# Fitting a minibinder to a host attachment protein

Burying a nonpolar surface is favorable, but burying a charge without a partner is costly. This site on a host attachment protein from Rhodobacterales posed both problems at once, with aromatic and charged side chains mingled across strands, loops and helices.

Target sequence: MKLKTDTWVVVANGNKYLLLQNFGWPDHLDLRVMKHDEIDVPQTQDLARDRAGREQAKYRPGSSGHKQVDAHEARETAFAKALVAKLNERAQQKRFKDIVIIADPETLGEMRPTYSGQLKELLVGEIPKDLTNLTIPDIEAVVNAA

Starting binder, 93 residues: SPDEGLSPEQKAEKERRLEAVVQKLLKIRKKPGDFFQEQLKKEGILEGKTDKSDDEQWDTIPEAYEEAKKNLSPEDKKRLKELKALYDKIEAQ

Nothing here was measured; every structure and effect is a prediction. Each design was made from, and compared with, the best so far, called the reference. All mutations were in the binder.

## I61H and Y65E

Ile61 lay against target Met34, while Tyr65 hydrogen-bonded to target Asp6 and touched Phe23. The design was predicted to lower affinity sharply. It could not be placed reliably on the target. Putting polar groups at nonpolar contacts, including an acid near Asp6, was a plausible cause.

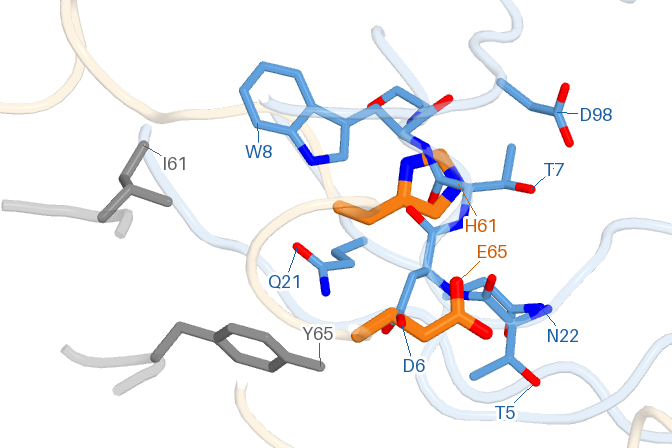
I61H and Y65E overlaid on the reference pose near target Asp6, Trp8 and Gln21, with old side chains gray, new ones orange and target residues blue. Throughout, dashed lines are the polar contacts of just the one model drawn; the text counts only contacts that most of the models share.

## D59V and Y87W

Asp59 formed a salt bridge with target Arg90; Tyr87 met target Trp25 and hydrogen-bonded to Asp27. This binder was expected to stick far worse than the reference. Its position was uncertain, and either the lost charge or the larger ring could have been responsible.

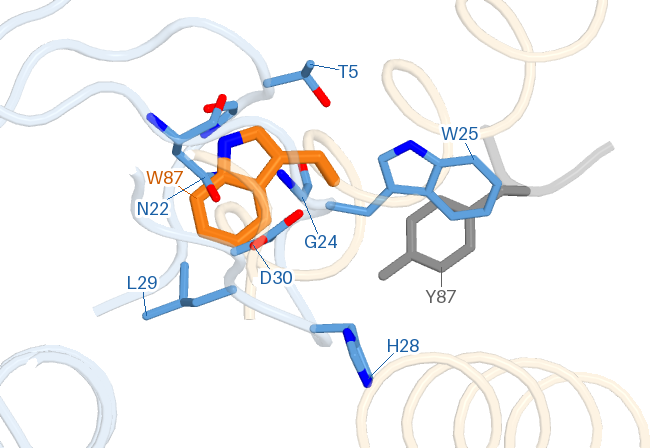
Y87W overlaid on the reference pose near target Trp25 and His28.

## L26Q and K84R

Leu26 grazed target His28, and Lys84 rested on target Trp25. Modelling left the binder about as able to bind as before. Gln26 made no lasting contact, while Arg84 kept Trp25 and hydrogen-bonded to target Thr5. Exchanging one long cation for another apparently disturbed little. The reference stood.

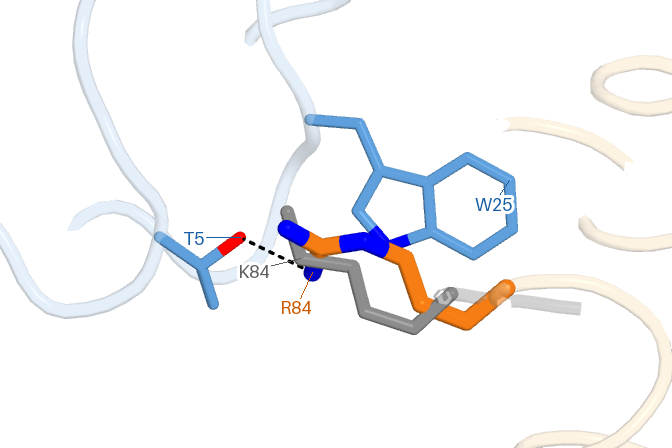
K84R beside target Thr5 and Trp25.

## D3Q and G33E

Asp3 had no stable partner, and Gly33 brushed target Phe23 and Arg32. The computed verdict was destabilizing for binding. Gln3 remained unengaged. Glu33 touched Phe23 and paired with Arg32, but also approached target Asp30, whose repulsion may have outweighed the new salt bridge.

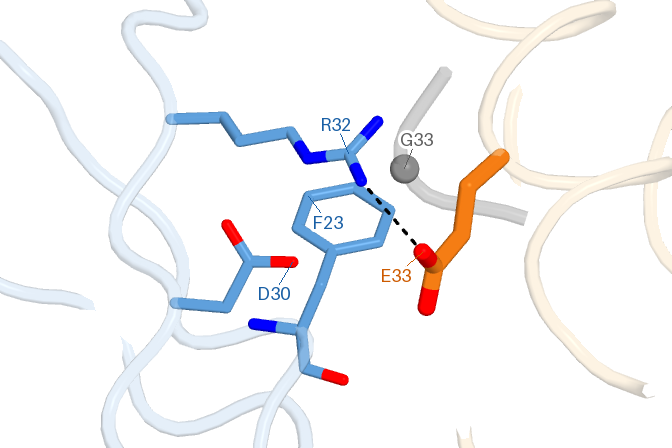
G33E among target Phe23, Asp30 and Arg32.

## L46I and D54N

Leu46 covered target Val33 and Met34; Asp54 paired with target Lys35, close to Asp37. The predicted hold became much weaker. No dependable pose emerged. Isoleucine's branch near the backbone may have fitted poorly, or neutral asparagine may have cost a useful salt bridge.

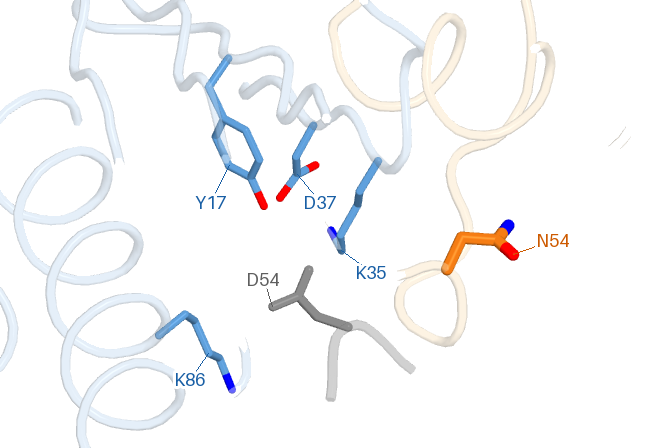
D54N overlaid on the reference pose near target Lys35, Asp37 and Lys86.

## F36Y and W58F

Phe36 touched target Phe23 and Met34. Trp58 sat in a pocket of target Trp8, Tyr17, Leu19, Lys35, Leu83, Lys86, Leu87 and Arg90. The pair was classed as strongly affinity-lowering in the prediction. Docking became uncertain. Phenylalanine probably underfilled the pocket, although the hydroxyl added at 36 could also have hurt.

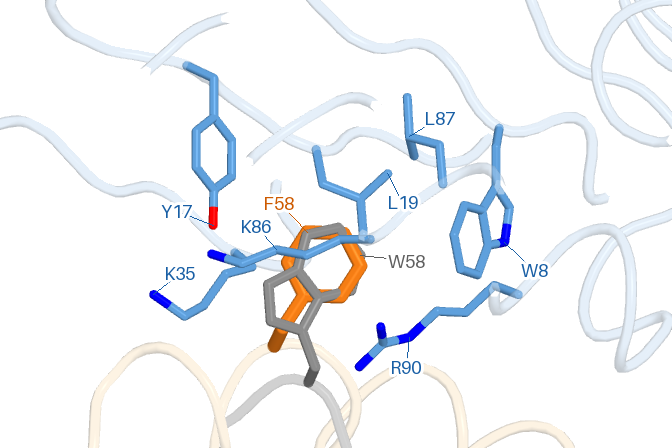
W58F with target Trp8, Tyr17, Leu19 and Leu87.

## Y87N and E91R

Tyr87 contacted target Trp25 and Asp27; Glu91 paired with target Lys2 but lay near Asp27. This binder was predicted to stick about as well as the reference, which was retained. Asn87 kept both partners, and Arg91 bridged to Asp27 while approaching Lys2. The charge reversal seemingly traded one attraction and repulsion for another.

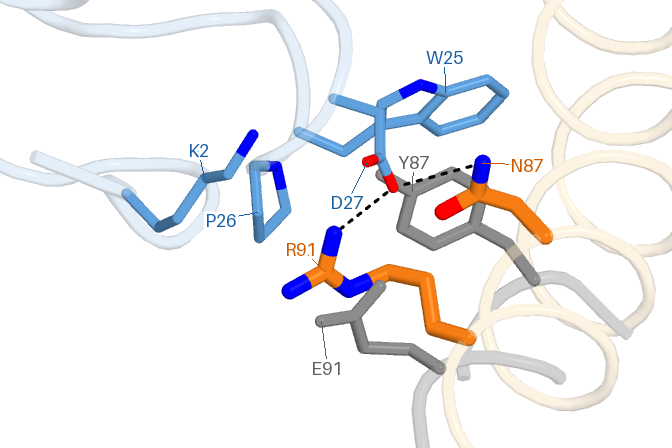
Y87N and E91R near target Lys2, Trp25 and Asp27.

## Q37L and W58F

Gln37 lay along target Arg32 and hydrogen-bonded to it, while Trp58 occupied its pocket. The design was expected to be far less able to bind. Its placement was unreliable. A second loss involving W58F strengthened the case for tryptophan without isolating it, since leucine also removed a hydrogen-bonding group.

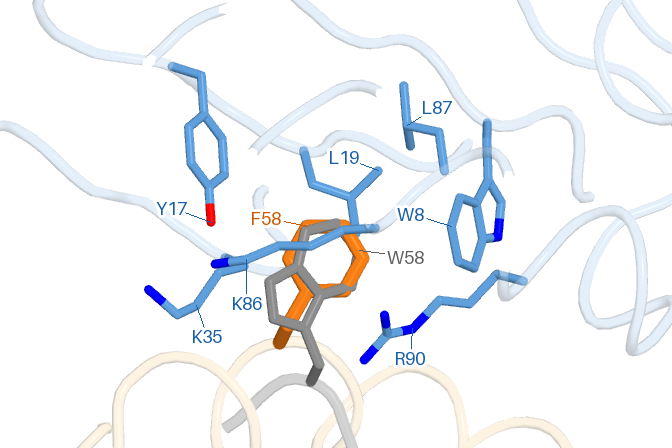
W58F with target Tyr17, Lys35, Lys86 and Arg90.

## E47D and E67L

Neither Glu47, in a loop, nor Glu67, in the second helix, consistently touched the target. The modelled effect was stabilizing for binding, and this design became the reference. Neither new side chain engaged the target, so their contacts did not explain the gain.

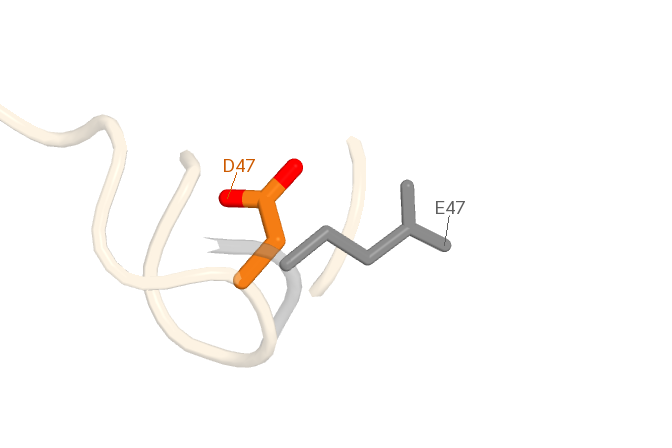
E47D, with no target residue near enough to draw.

## L26T and Y65K

In the new reference, Leu26 rested against target Gly24 and His28, and Tyr65 still met target Asp6 and Phe23. The computed hold was much weaker. Both replacements lost their partners, and binder Glu19 and Val22 left His28, despite new salt bridges elsewhere. With Y65E, this suggested that a charged chain could not replace the tyrosine ring, though neither was tested alone.

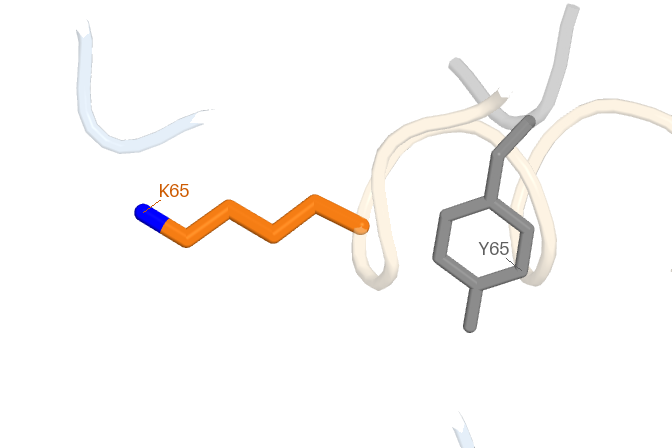
Y65K, with the old binder overlaid on the new pose and no target residue near enough to draw.

## D47N and Y87L

Asp47 had no regular partner, and Tyr87 leaned on target Trp25. The prediction marked this design as affinity-lowering. Asn47 only skimmed target His36, while Leu87 lost Trp25. That lost contact was a likely cost; the earlier asparagine at 87 had preserved it.

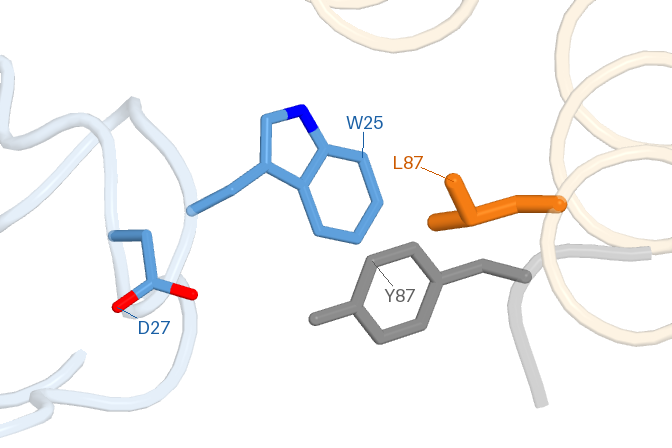
Y87L near target Trp25 and Asp27.

## L46I and D54M

Leu46 covered target Val33 and Met34, with a backbone hydrogen bond to His36. Asp54 bridged target Lys35 and Lys86. This binder was modelled as sticking far worse than the reference. Again there was no trustworthy pose. Both designs containing L46I also removed the acid at 54, so the two explanations remained inseparable.

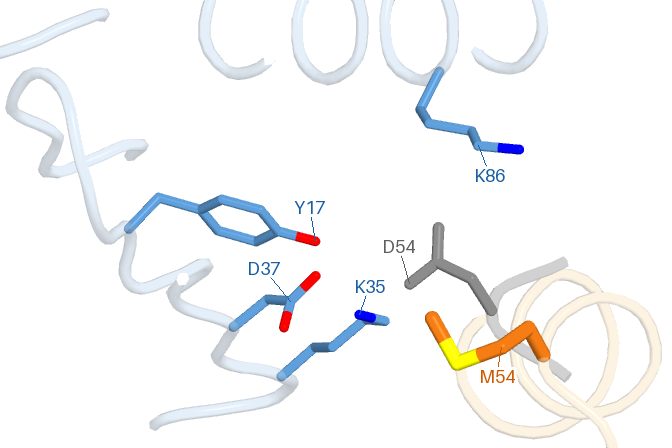
D54M overlaid on the reference pose near target Lys35, Asp37 and Lys86.

## F36Y and Y87E

Phe36 spanned target Phe23 and Met34, and Tyr87 touched target Trp25. The mutations were predicted to leave the binder much less able to bind. Tyr36 kept Phe23 but lost Met34, and Glu87 had no stable partner. Adding polarity at both positions probably loosened nonpolar packing.

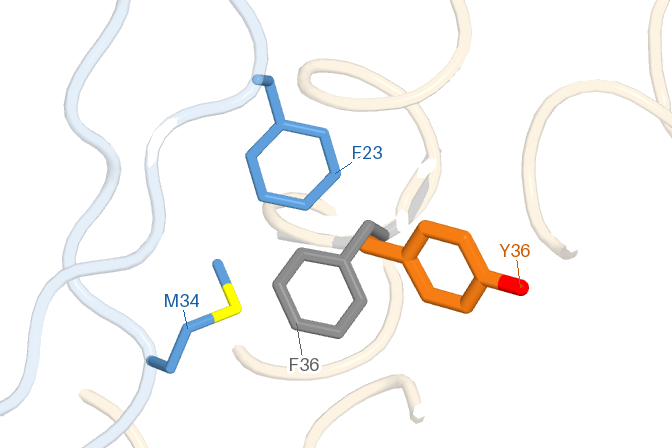
F36Y beside target Phe23 and Met34.

## Q37Y and D47L

Gln37 lay against target Arg32 and hydrogen-bonded to the backbone of Val33; Asp47 was unengaged. The computed verdict was strongly destabilizing for binding. Leu47 stayed free. Tyr37 touched target Phe23 and Arg32 but lost the backbone bond, and binder Arg29 lost its salt bridge to target Asp6. The bulky ring may have shifted the first helix.

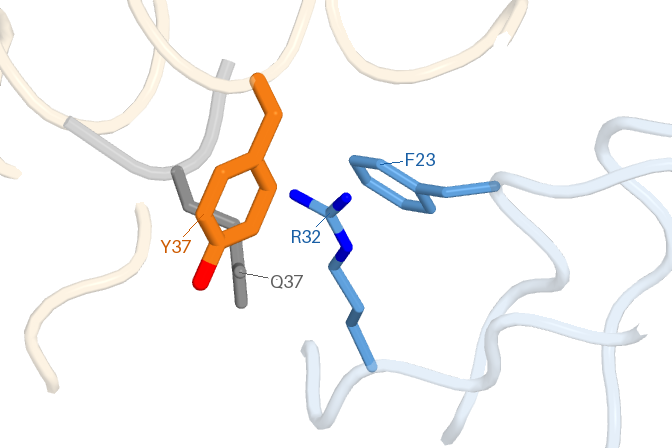
Q37Y near target Phe23 and Arg32, with the old binder overlaid on the new pose.

## Q37I and K84R

Gln37 contacted target Arg32 and Val33, and Lys84 lay on target Trp25. The expected hold was far weaker. Both replacements kept their packing, but Ile37 could not hydrogen-bond to Val33. Because K84R had been tolerated earlier, losing the glutamine amide was the likelier cause.

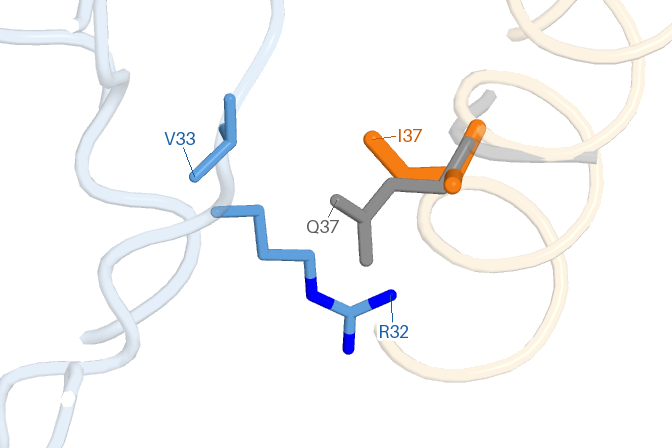
Q37I beside target Arg32 and Val33.

## G33W and D59Q

The backbone of Gly33 hydrogen-bonded to target Arg32, and Asp59 paired with target Arg90. The design was predicted to reduce affinity greatly. Trp33 reached target Phe23 but lost the bond, Gln59 only brushed target Arg90 and Arg95, and binder Val22 and Leu26 lost contacts. As with G33E, a side chain at 33 may have crowded a close approach.

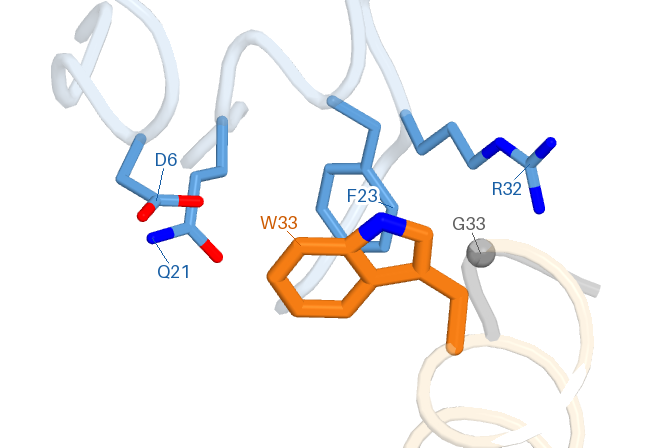
G33W among target Asp6, Gln21, Phe23 and Arg32.

## L25I and P32L

Leu25 rested on target Trp25, whereas Pro32 scarcely reached target Phe23. This binder was predicted to stick better than the reference and replaced it. Ile25 kept Trp25, Leu32 settled against Phe23, and binder Asp59 gained a salt bridge to target Arg95. Fuller burial of Phe23 was a plausible reason, but either mutation could have contributed.

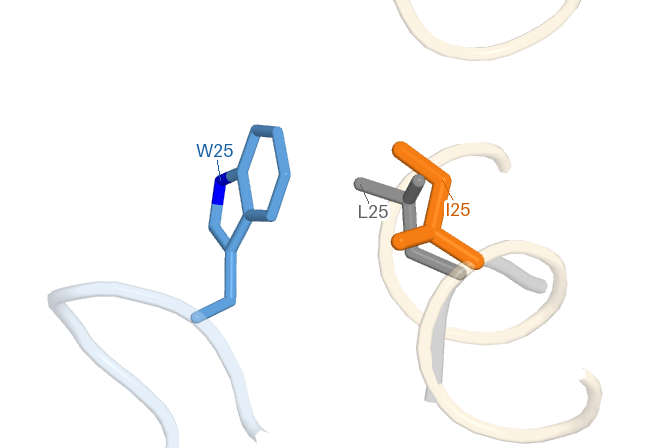
L25I beside target Trp25.

## I45E and D59Q

Ile45 lay against target Lys35, and Asp59 bridged target Arg90 and Arg95. The binder was expected to remain about equally able to bind, so the reference stayed. Glu45 merely grazed target His36 and Gln59 grazed Arg90, while binder Gln57 gained a hydrogen bond to Lys35. The salt bridges at 59 thus seemed dispensable here, pointing to G33W in the earlier loss.

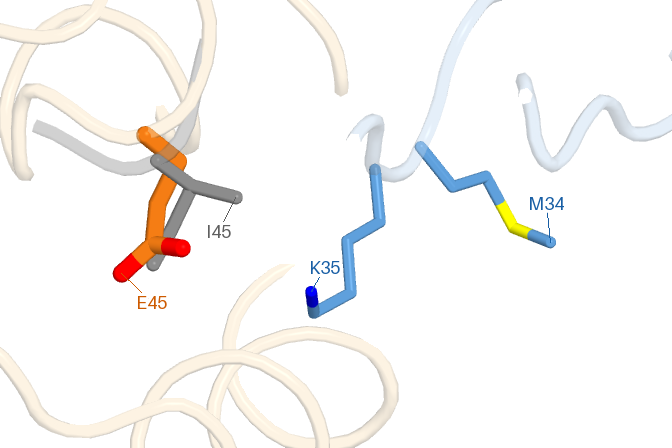
I45E near target Met34 and Lys35.

## R29W and I61L

Arg29 touched target Thr5 and Phe23, paired with Asp6 and hydrogen-bonded to the Phe23 backbone. Ile61 met target Met34. The modelled effect was destabilizing for binding. Leu61 kept Met34, while Trp29 lay against target Thr5, Gly24 and Trp25. Its packing probably failed to repay the lost polar bonds.

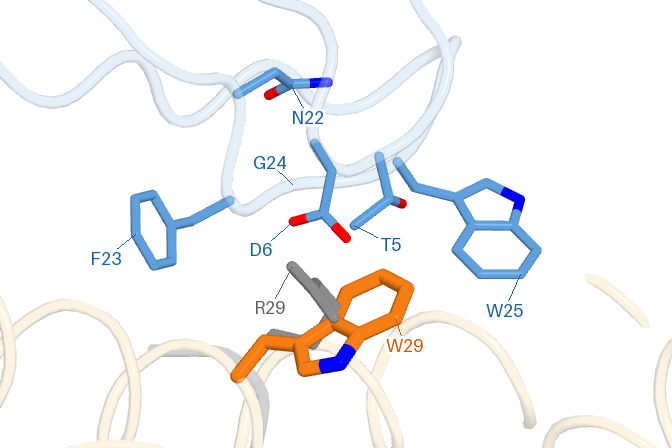
R29W among target Thr5, Asp6, Phe23 and Trp25.

## What the target wants from a binder

The best design carried E47D, E67L, L25I and P32L. It was predicted to bind far better than the start, with a confidently modelled interface.

Final binder: SPDEGLSPEQKAEKERRLEAVVQKILKIRKKLGDFFQEQLKKEGILDGKTDKSDDEQWDTIPEAYELAKKNLSPEDKKRLKELKALYDKIEAQ

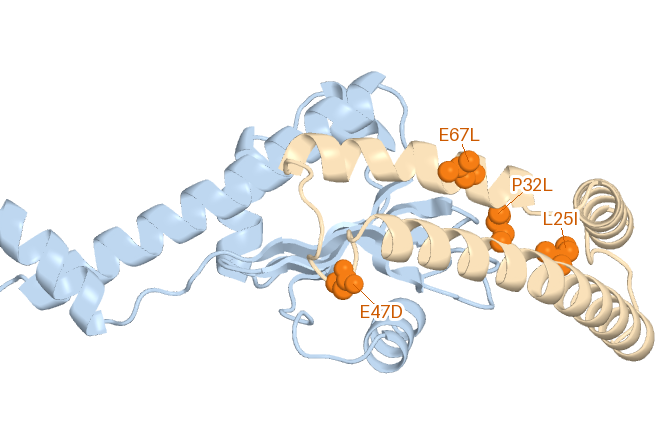
The final complex, with the target pale blue, the binder pale orange and side chains that differ from the start shown as orange spheres.

Because mutations came in pairs, preferences at single positions remained inferences. The predictions favored binder Trp58 filling the pocket around target Trp8, Tyr17 and Leu19. They also favored nonpolar cover for the target's exposed side chains: binder Leu32, Phe36 and Tyr65 on Phe23; Phe36, Leu46 and Ile61 on Met34; and Ile25 on Trp25, joined by a residue at 87 able to keep that contact.

Among polar groups, they favored binder Arg29 and the Tyr65 hydroxyl facing target Asp6, the Gln37 amide facing target Arg32 and Val33, and probably Asp54 beside target Lys35 and Lys86. Binder positions 45, 59 and 84 appeared more tolerant.

The changes to avoid, on these predictions, were shrinking Trp58, enlarging Gly33, removing the amide at 37, adding a hydroxyl at 36 and placing a charge at 65. A new salt bridge or a larger ring did not by itself ensure better predicted binding.